Student: The target is a bacterial DUF4286 domain-containing protein: MTKLFVMAAPILPGQTERWQRFLNTLNGEKSNEYKASREKLEVRERVFFQHTPQGDMVIVTFEGNDPESALTRFAQGRDAFTQWFLDEVKAIHGLDLTSPPRELMPELYADTGEVHASTY

The starting nanobody, numbered sequentially, is: QVQLVESGGGLVQPGGSLRLSCAASGFPSGEYSKYNMGWFRQAPGQGLEAVAAILASDNKGYYADSVKGRFTISRDNSKNTLYLQMNSLRAEDTAVYYCAAGPRSYFGGKNQKDYWGQGTLVTVSS

Folding the sequences together gives this model.
Amino acid sequence: MTKLFVMAAPILPGQTERWQRFLNTLNGEKSNEYKASREKLEVRERVFFQHTPQGDMVIVTFEGNDPESALTRFAQGRDAFTQWFLDEVKAIHGLDLTSPPRELMPELYADTGEVHASTY
Amino acid sequence: QVQLVESGGGLVQPGGSLRLSCAASGFPSGEYSKYNMGWFRQAPGQGLEAVAAILASDNKGYYADSVKGRFTISRDNSKNTLYLQMNSLRAEDTAVYYCAAGPRSYFGGKNQKDYWGQGTLVTVSS
């Protein structure tokens, strides 16, 4: 049974364009490093964006066997990709992933379990 | 029990200036400086809009595009006070302005440990 970790991280005022460039870089120029990083952590990462009345919001999910430890393991990396990623997260969200606040982690209130469904 | 109280709102003509203050009380000694702080606003019938934030880690101001270049956020950690200097005010800046304090290493977003003030009304009218 795979587990899911969820984090909700608002974007700092005025930083949405930087976030867009950050995601474009992850999906383009650094996509190999990004994929390799998440394979090493043994997680599938998904990133969602939403405008809200209070500002722009990013939802990140990690799915894997031990996704809760994956963030800690990532933040301890010293390679150039990891350090660049950590710097961008701090600039965009004001978030220090080496000491993430508990308040960004939504509580799970319901889970219907796995289903047998065909994919499209 | 942390409390945030905004002041400095009022009526001003377009092009004018106002300075908002947010006085914080109830923080344990030395703890105020560890919080990210911000200003939000709500126009009548609208939702909240994030206006500006200042991070504890680098004391750097971040601004919504609608106010960048006109508004300046600053803080005085010795007085537990947050400021918003608002210049070149426009009619669309009319709103109730709220001061907020986030968790120690992060500001913004919904959580139950954020502190919010009661708001101060700013009206920009010709």

Tutor: All structures and binding effects here come from computation rather than measurement.

Student: What happens to binding with L55V+N111D? Binder L55, in CDR2, rests against target L12 and G94; N111, in CDR3, grazes target E103.

Tutor: Predicted binding gets weaker, with no reliable pose. Shorter valine may fit less snugly, or aspartate may repel target E103. The start remains the working design.

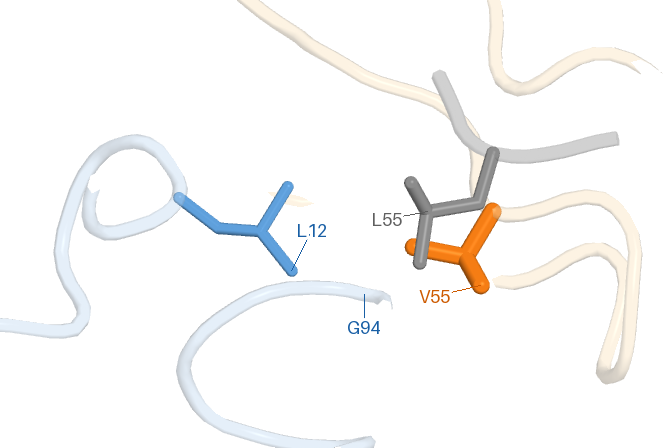
L55V is shown with the old side chain gray, the new one orange, and target L12 and G94 blue. Dashes in these pictures mark polar contacts in a single prediction; the text counts only contacts that most of the models share.

Student: How should L55H+S105M compare? Besides that leucine, it replaces CDR3's S105, which brushes target G94, L95, S99 and P101.

Tutor: Binding is likely much impaired, and the placement is uncertain. Polar histidine may suit target L12 poorly, though methionine could also crowd the interface.

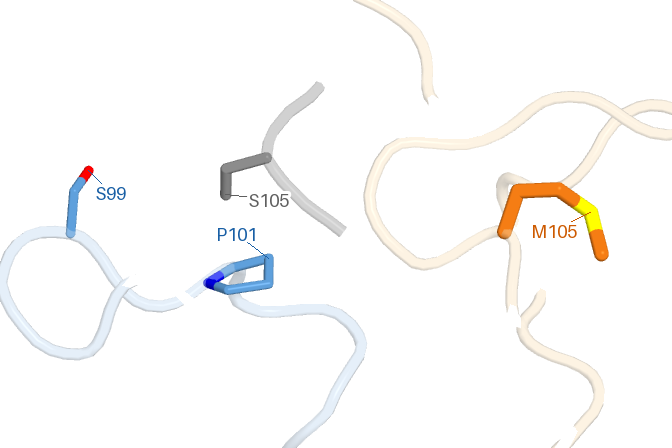
S105M is overlaid on the earlier pose beside target S99 and P101.

Student: What affinity change is expected for G109F+K113F? In CDR3, G109 skims target P10 and K113 skims target E103.

Tutor: A large predicted decrease. No convincing pose emerges, so it is only a guess that the rigid rings are hard to accommodate.

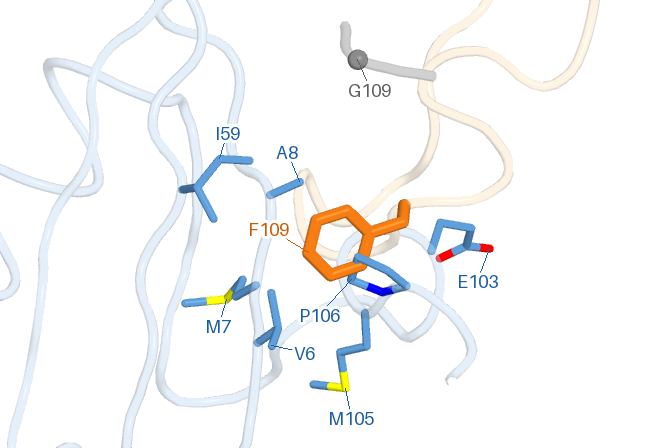
G109F is overlaid on the earlier pose among target V6, M7, A8, I59, E103, M105 and P106.

Student: Does Y62H+N111S make the binder stick better? CDR2's Y62 lies against target L12, P13 and Q15, while N111 just reaches target E103.

Tutor: No, modelled binding is far worse, without a dependable pose. Histidine may cover that target loop less well than tyrosine.

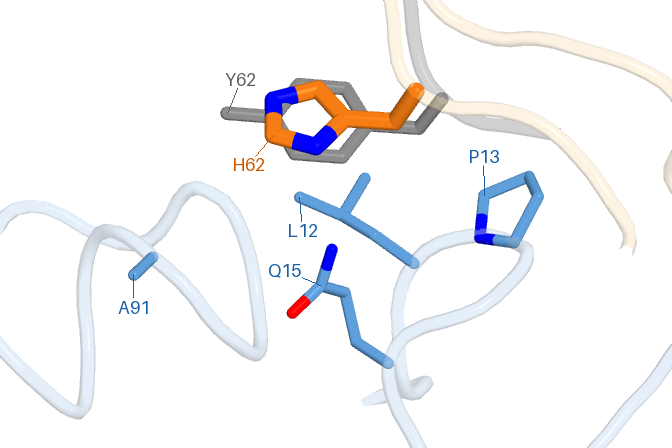
Y62H appears beside target L12, P13, Q15 and A91.

Student: Would L55I+N111I disrupt binding? These positions contact target L12 and G94, and marginally E103, respectively.

Tutor: Yes, severe disruption is predicted, leaving the contacts unclear. Isoleucine is as hydrophobic as leucine but branches nearer the backbone, so shape may matter, although either mutation could be responsible.

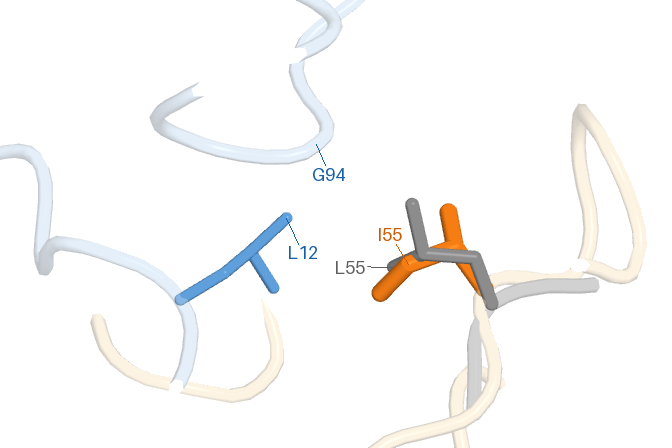
L55I appears beside target L12 and G94.

Student: Keep, cut or indifferent on L55I+Y62Q? Both original residues lean on target L12.

Tutor: Cut; computed binding worsens sharply. There is no trustworthy pose, but altering both side chains plausibly uncovers that hydrophobic target residue.

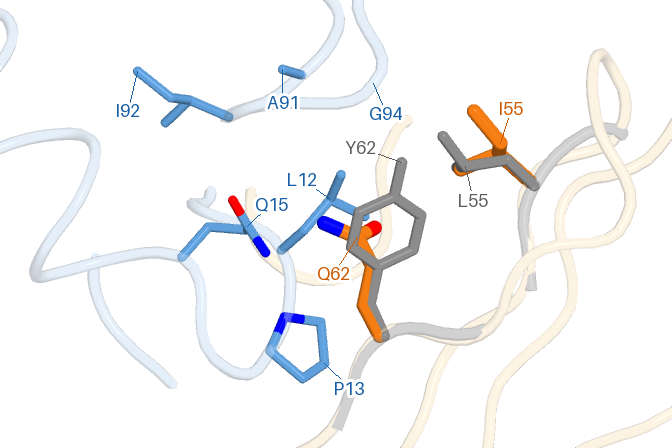
L55I+Y62Q is overlaid on the earlier pose near target L12, P13, Q15 and G94.

Student: What happens with G109L+K113L, at the CDR3 positions that lightly touch target P10 and E103?

Tutor: Predicted binding improves, making this candidate the working design. Binder L109 nestles against target P10, Q54 and M57, while L113 makes no lasting contact. Binder F107 gains target L12, and Y106 loses target P10. Leucine at 109 probably covers nonpolar surface that glycine leaves bare, though the mutations' effects cannot be separated.

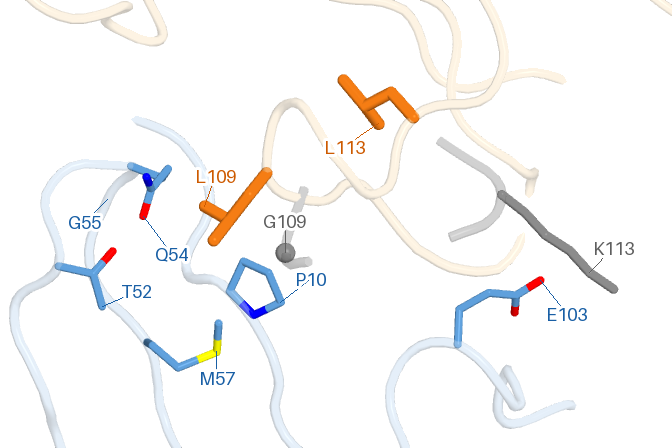
G109L+K113L appears with target P10, T52, Q54, G55, M57 and E103.

Student: How should L55D+L109T compare with the working design? One leucine meets target L12 and G94, the other target P10, Q54 and M57.

Tutor: Binding is likely far weaker, and no clear pose forms. Smaller, polar side chains probably sacrifice hydrophobic contact, and burying aspartate's charge is costly.

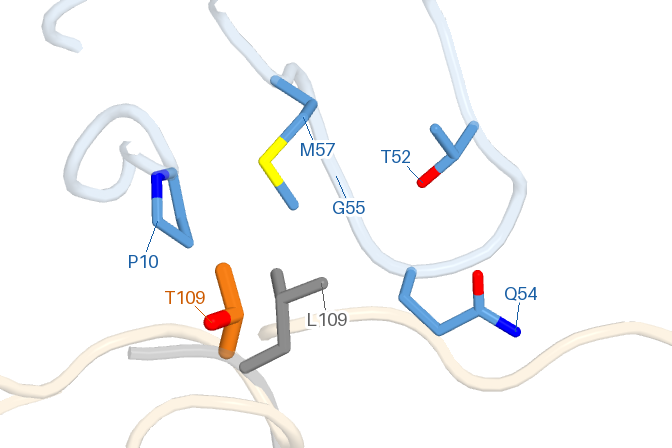
L109T appears with target P10, T52, Q54, G55 and M57.

Student: What is the expected affinity change for N59G+L109Y? CDR2's N59 has no stable contact, and L109 covers target P10, Q54 and M57.

Tutor: A predicted decrease. Tyrosine keeps those contacts and hydrogen-bonds to target T52 and the G55 backbone. However, binder S105 and Y106 lose backbone hydrogen bonds to target D96 and G94, and Y106 leaves target P101. Accommodating the ring may pull neighbouring CDR3 residues out of place.

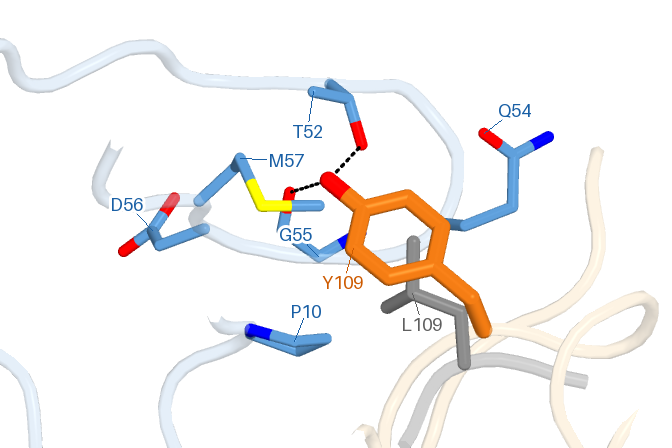
L109Y appears with target P10, T52, Q54, G55, D56 and M57.

Student: Does R104G+N111G make it stick better? Neither CDR3 residue consistently touches the target in the working design.

Tutor: Yes, modelled binding improves, and both mutations carry forward. The glycines make no steady contact either, but binder A50 gains a backbone hydrogen bond with target Q54, while Y62 and F107 settle against target P13 and P10, respectively. Glycine's backbone freedom may let the loop seat better.

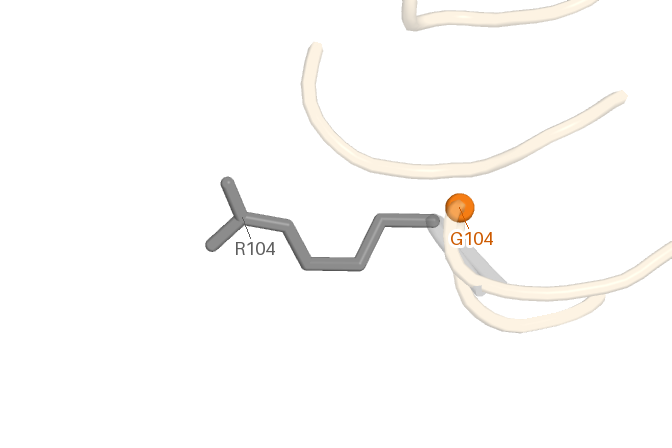
R104G is shown with no target residue close enough to draw.

Student: Would G104H+Y106S disrupt binding? Binder G104 has no regular partner, while Y106 lies across target P101, E103 and L104.

Tutor: Yes, heavy disruption is predicted. Histidine reaches target P101, but serine only brushes target G94, P101 and L104, and the contacts just gained by binder A50, Y62 and F107 disappear. Losing the ring, the glycine's flexibility, or both could explain it.

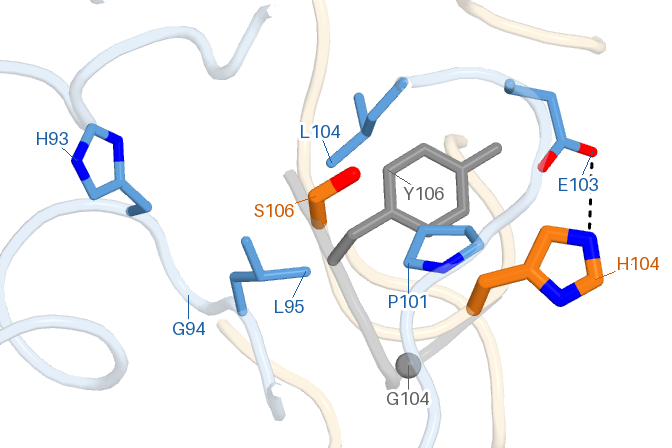
G104H+Y106S appears with target G94, P101, E103 and L104.

Student: What is your call on S105R+F107E? Binder S105 shares a backbone hydrogen bond with target D96, and F107 spans target P10, I11, L12 and P13.

Tutor: Cut; computed binding falls steeply, with no credible placement. Glutamate is probably a poor partner for that nonpolar stretch, and arginine may be too bulky.

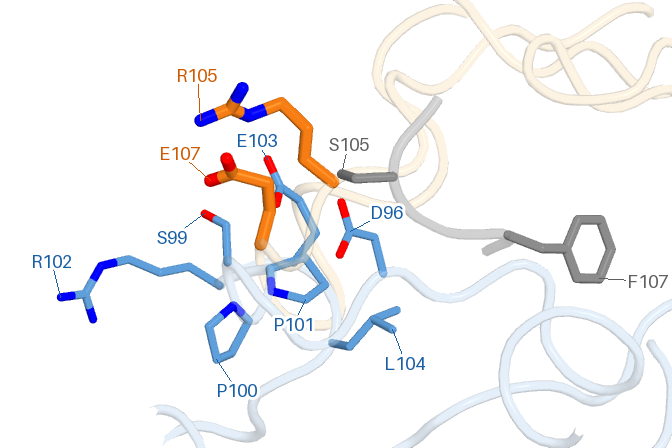
S105R+F107E is overlaid on the earlier pose near target D96 and S99 through L104.

Student: What happens with K110Y+Q112F? In CDR3, K110's backbone hydrogen-bonds to target Q54; Q112 hydrogen-bonds to target A8's backbone and contacts target P10 and L104.

Tutor: Predicted binding gets much weaker. The tyrosine meets target Q54 and the phenylalanine target M57, without those hydrogen bonds. Binder Y106 trades target E103 for P10, and F107 loses target P10 and I11. The rings seemingly cannot replace polar bonds that position the loop.

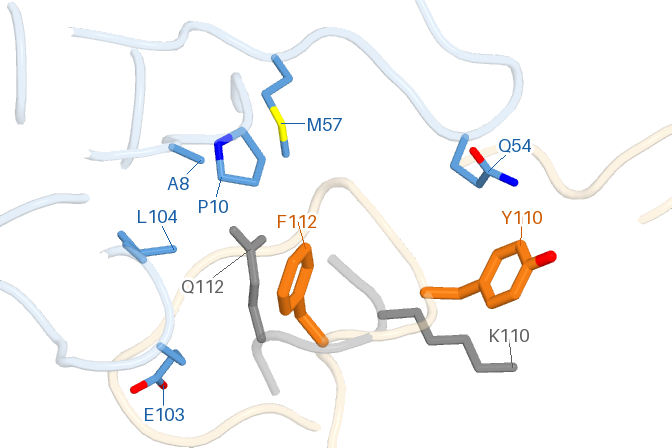
K110Y+Q112F appears with target A8, P10, Q54, M57, E103 and L104.

Student: How should S57M+K110P compare? CDR2's S57 grazes target K90, and K110 has that backbone bond to target Q54.

Tutor: Binding is likely improved, so this candidate becomes the working design. Binder M57 lies against target G94 and L95, P110 meets target Q54, and L109 adds target G55. Binder A50 and Y63 lose backbone bonds to target Q54 and P13, and Y62 slips off that proline. Added hydrophobic contact, a stiffer loop, or both may outweigh those losses.

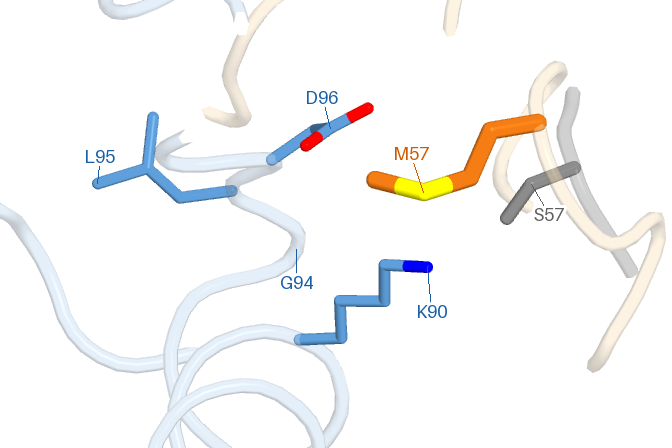
S57M appears with target K90, G94, L95 and D96.

Student: What affinity change do you expect from Y106R+G108P? Binder Y106 covers target P101, E103 and L104, while G108 skims target P10.

Tutor: A large predicted decrease, with the pose unresolved. Arginine may not replace the aromatic packing, even near a glutamate, and proline may distort the loop.

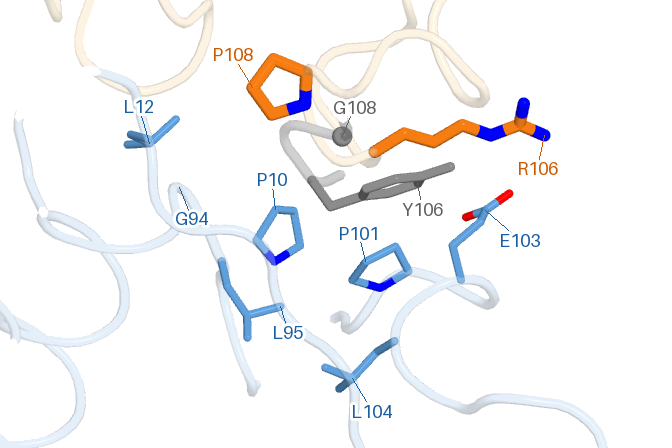
Y106R+G108P appears with target P10, L12, G94, L95, P101, E103 and L104.

Student: Does A53M+P110Y tighten binding? CDR2's A53 sits against target P13, and P110 against target Q54.

Tutor: No, modelled binding is far worse, and the contacts are uncertain. Methionine may overfill alanine's space. Tyrosine at 110 also features in an earlier weakened candidate, but neither isolates it.

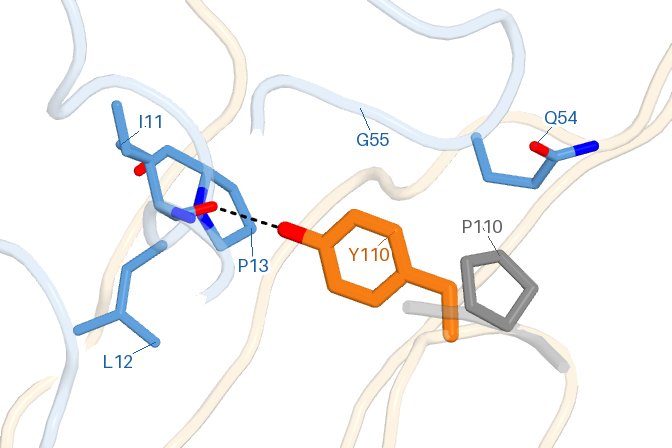
P110Y appears with target I11, L12, P13, Q54 and G55.

Student: Would M57A+S105W disrupt binding? Binder M57 rests on target G94 and L95; S105 lightly touches those and target P101.

Tutor: Yes, major disruption is predicted. Alanine loses methionine's contacts and the pose shifts, with tryptophan lying along target P10 through P13 and hydrogen-bonding to target H93's backbone. Binder Y106 moves from target P101 and E103 to P10 and M57. Tryptophan's bulk may force a poorer arrangement, compounded by the missing methionine.

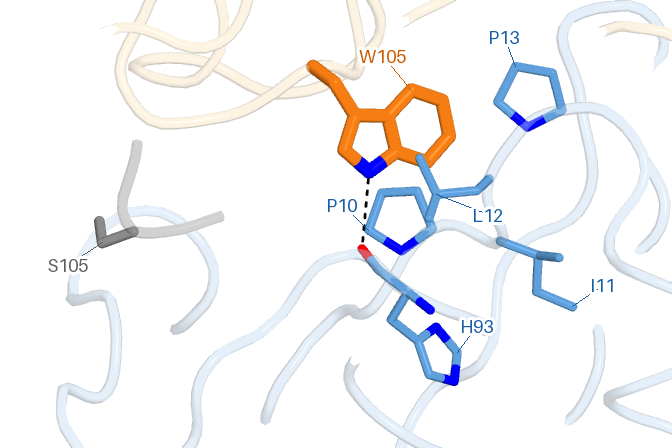
S105W appears near target P10 through P13 and H93, with the old binder overlaid on the new pose.

Student: Which design comes out best overall?

Tutor: The one carrying S57M+R104G+G109L+K110P+N111G+K113L. It is predicted to bind far better than the start, with moderate confidence in its interface.

Its sequence is: QVQLVESGGGLVQPGGSLRLSCAASGFPSGEYSKYNMGWFRQAPGQGLEAVAAILAMDNKGYYADSVKGRFTISRDNSKNTLYLQMNSLRAEDTAVYYCAAGPGSYFGLPGQLDYWGQGTLVTVSS

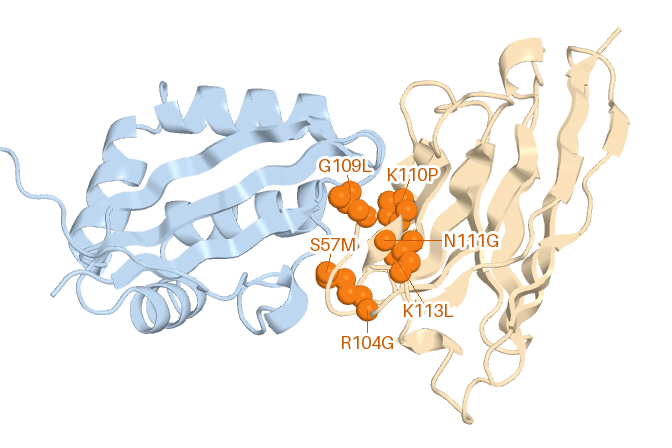
The final complex shows the target pale blue, the binder pale orange, and side chains changed from the start as orange spheres.

Student: What does this target want from a binder?

Tutor: The predictions favor well-fitted hydrophobic side chains over its prolines and leucines. In CDR2, that means small A53 against target P13, leucine at 55 against target L12, methionine at 57 against target G94 and L95, and aromatic Y62 against target L12 and Q15.

In CDR3, they favor aromatic Y106 over target P101, E103 and L104, aromatic F107 over target L12 and P13, aliphatic L109 among target P10, Q54, G55 and M57, and proline at 110 beside target Q54. Glycines at binder 104 and 111 seem to help indirectly.

They argue against polar or charged replacements for the main packing residues, early branching at binder 55, bulk at 53 or 105, and aromatic rings at 109, 110 or 112. Because every candidate pairs two mutations, each single-position preference remains an inference.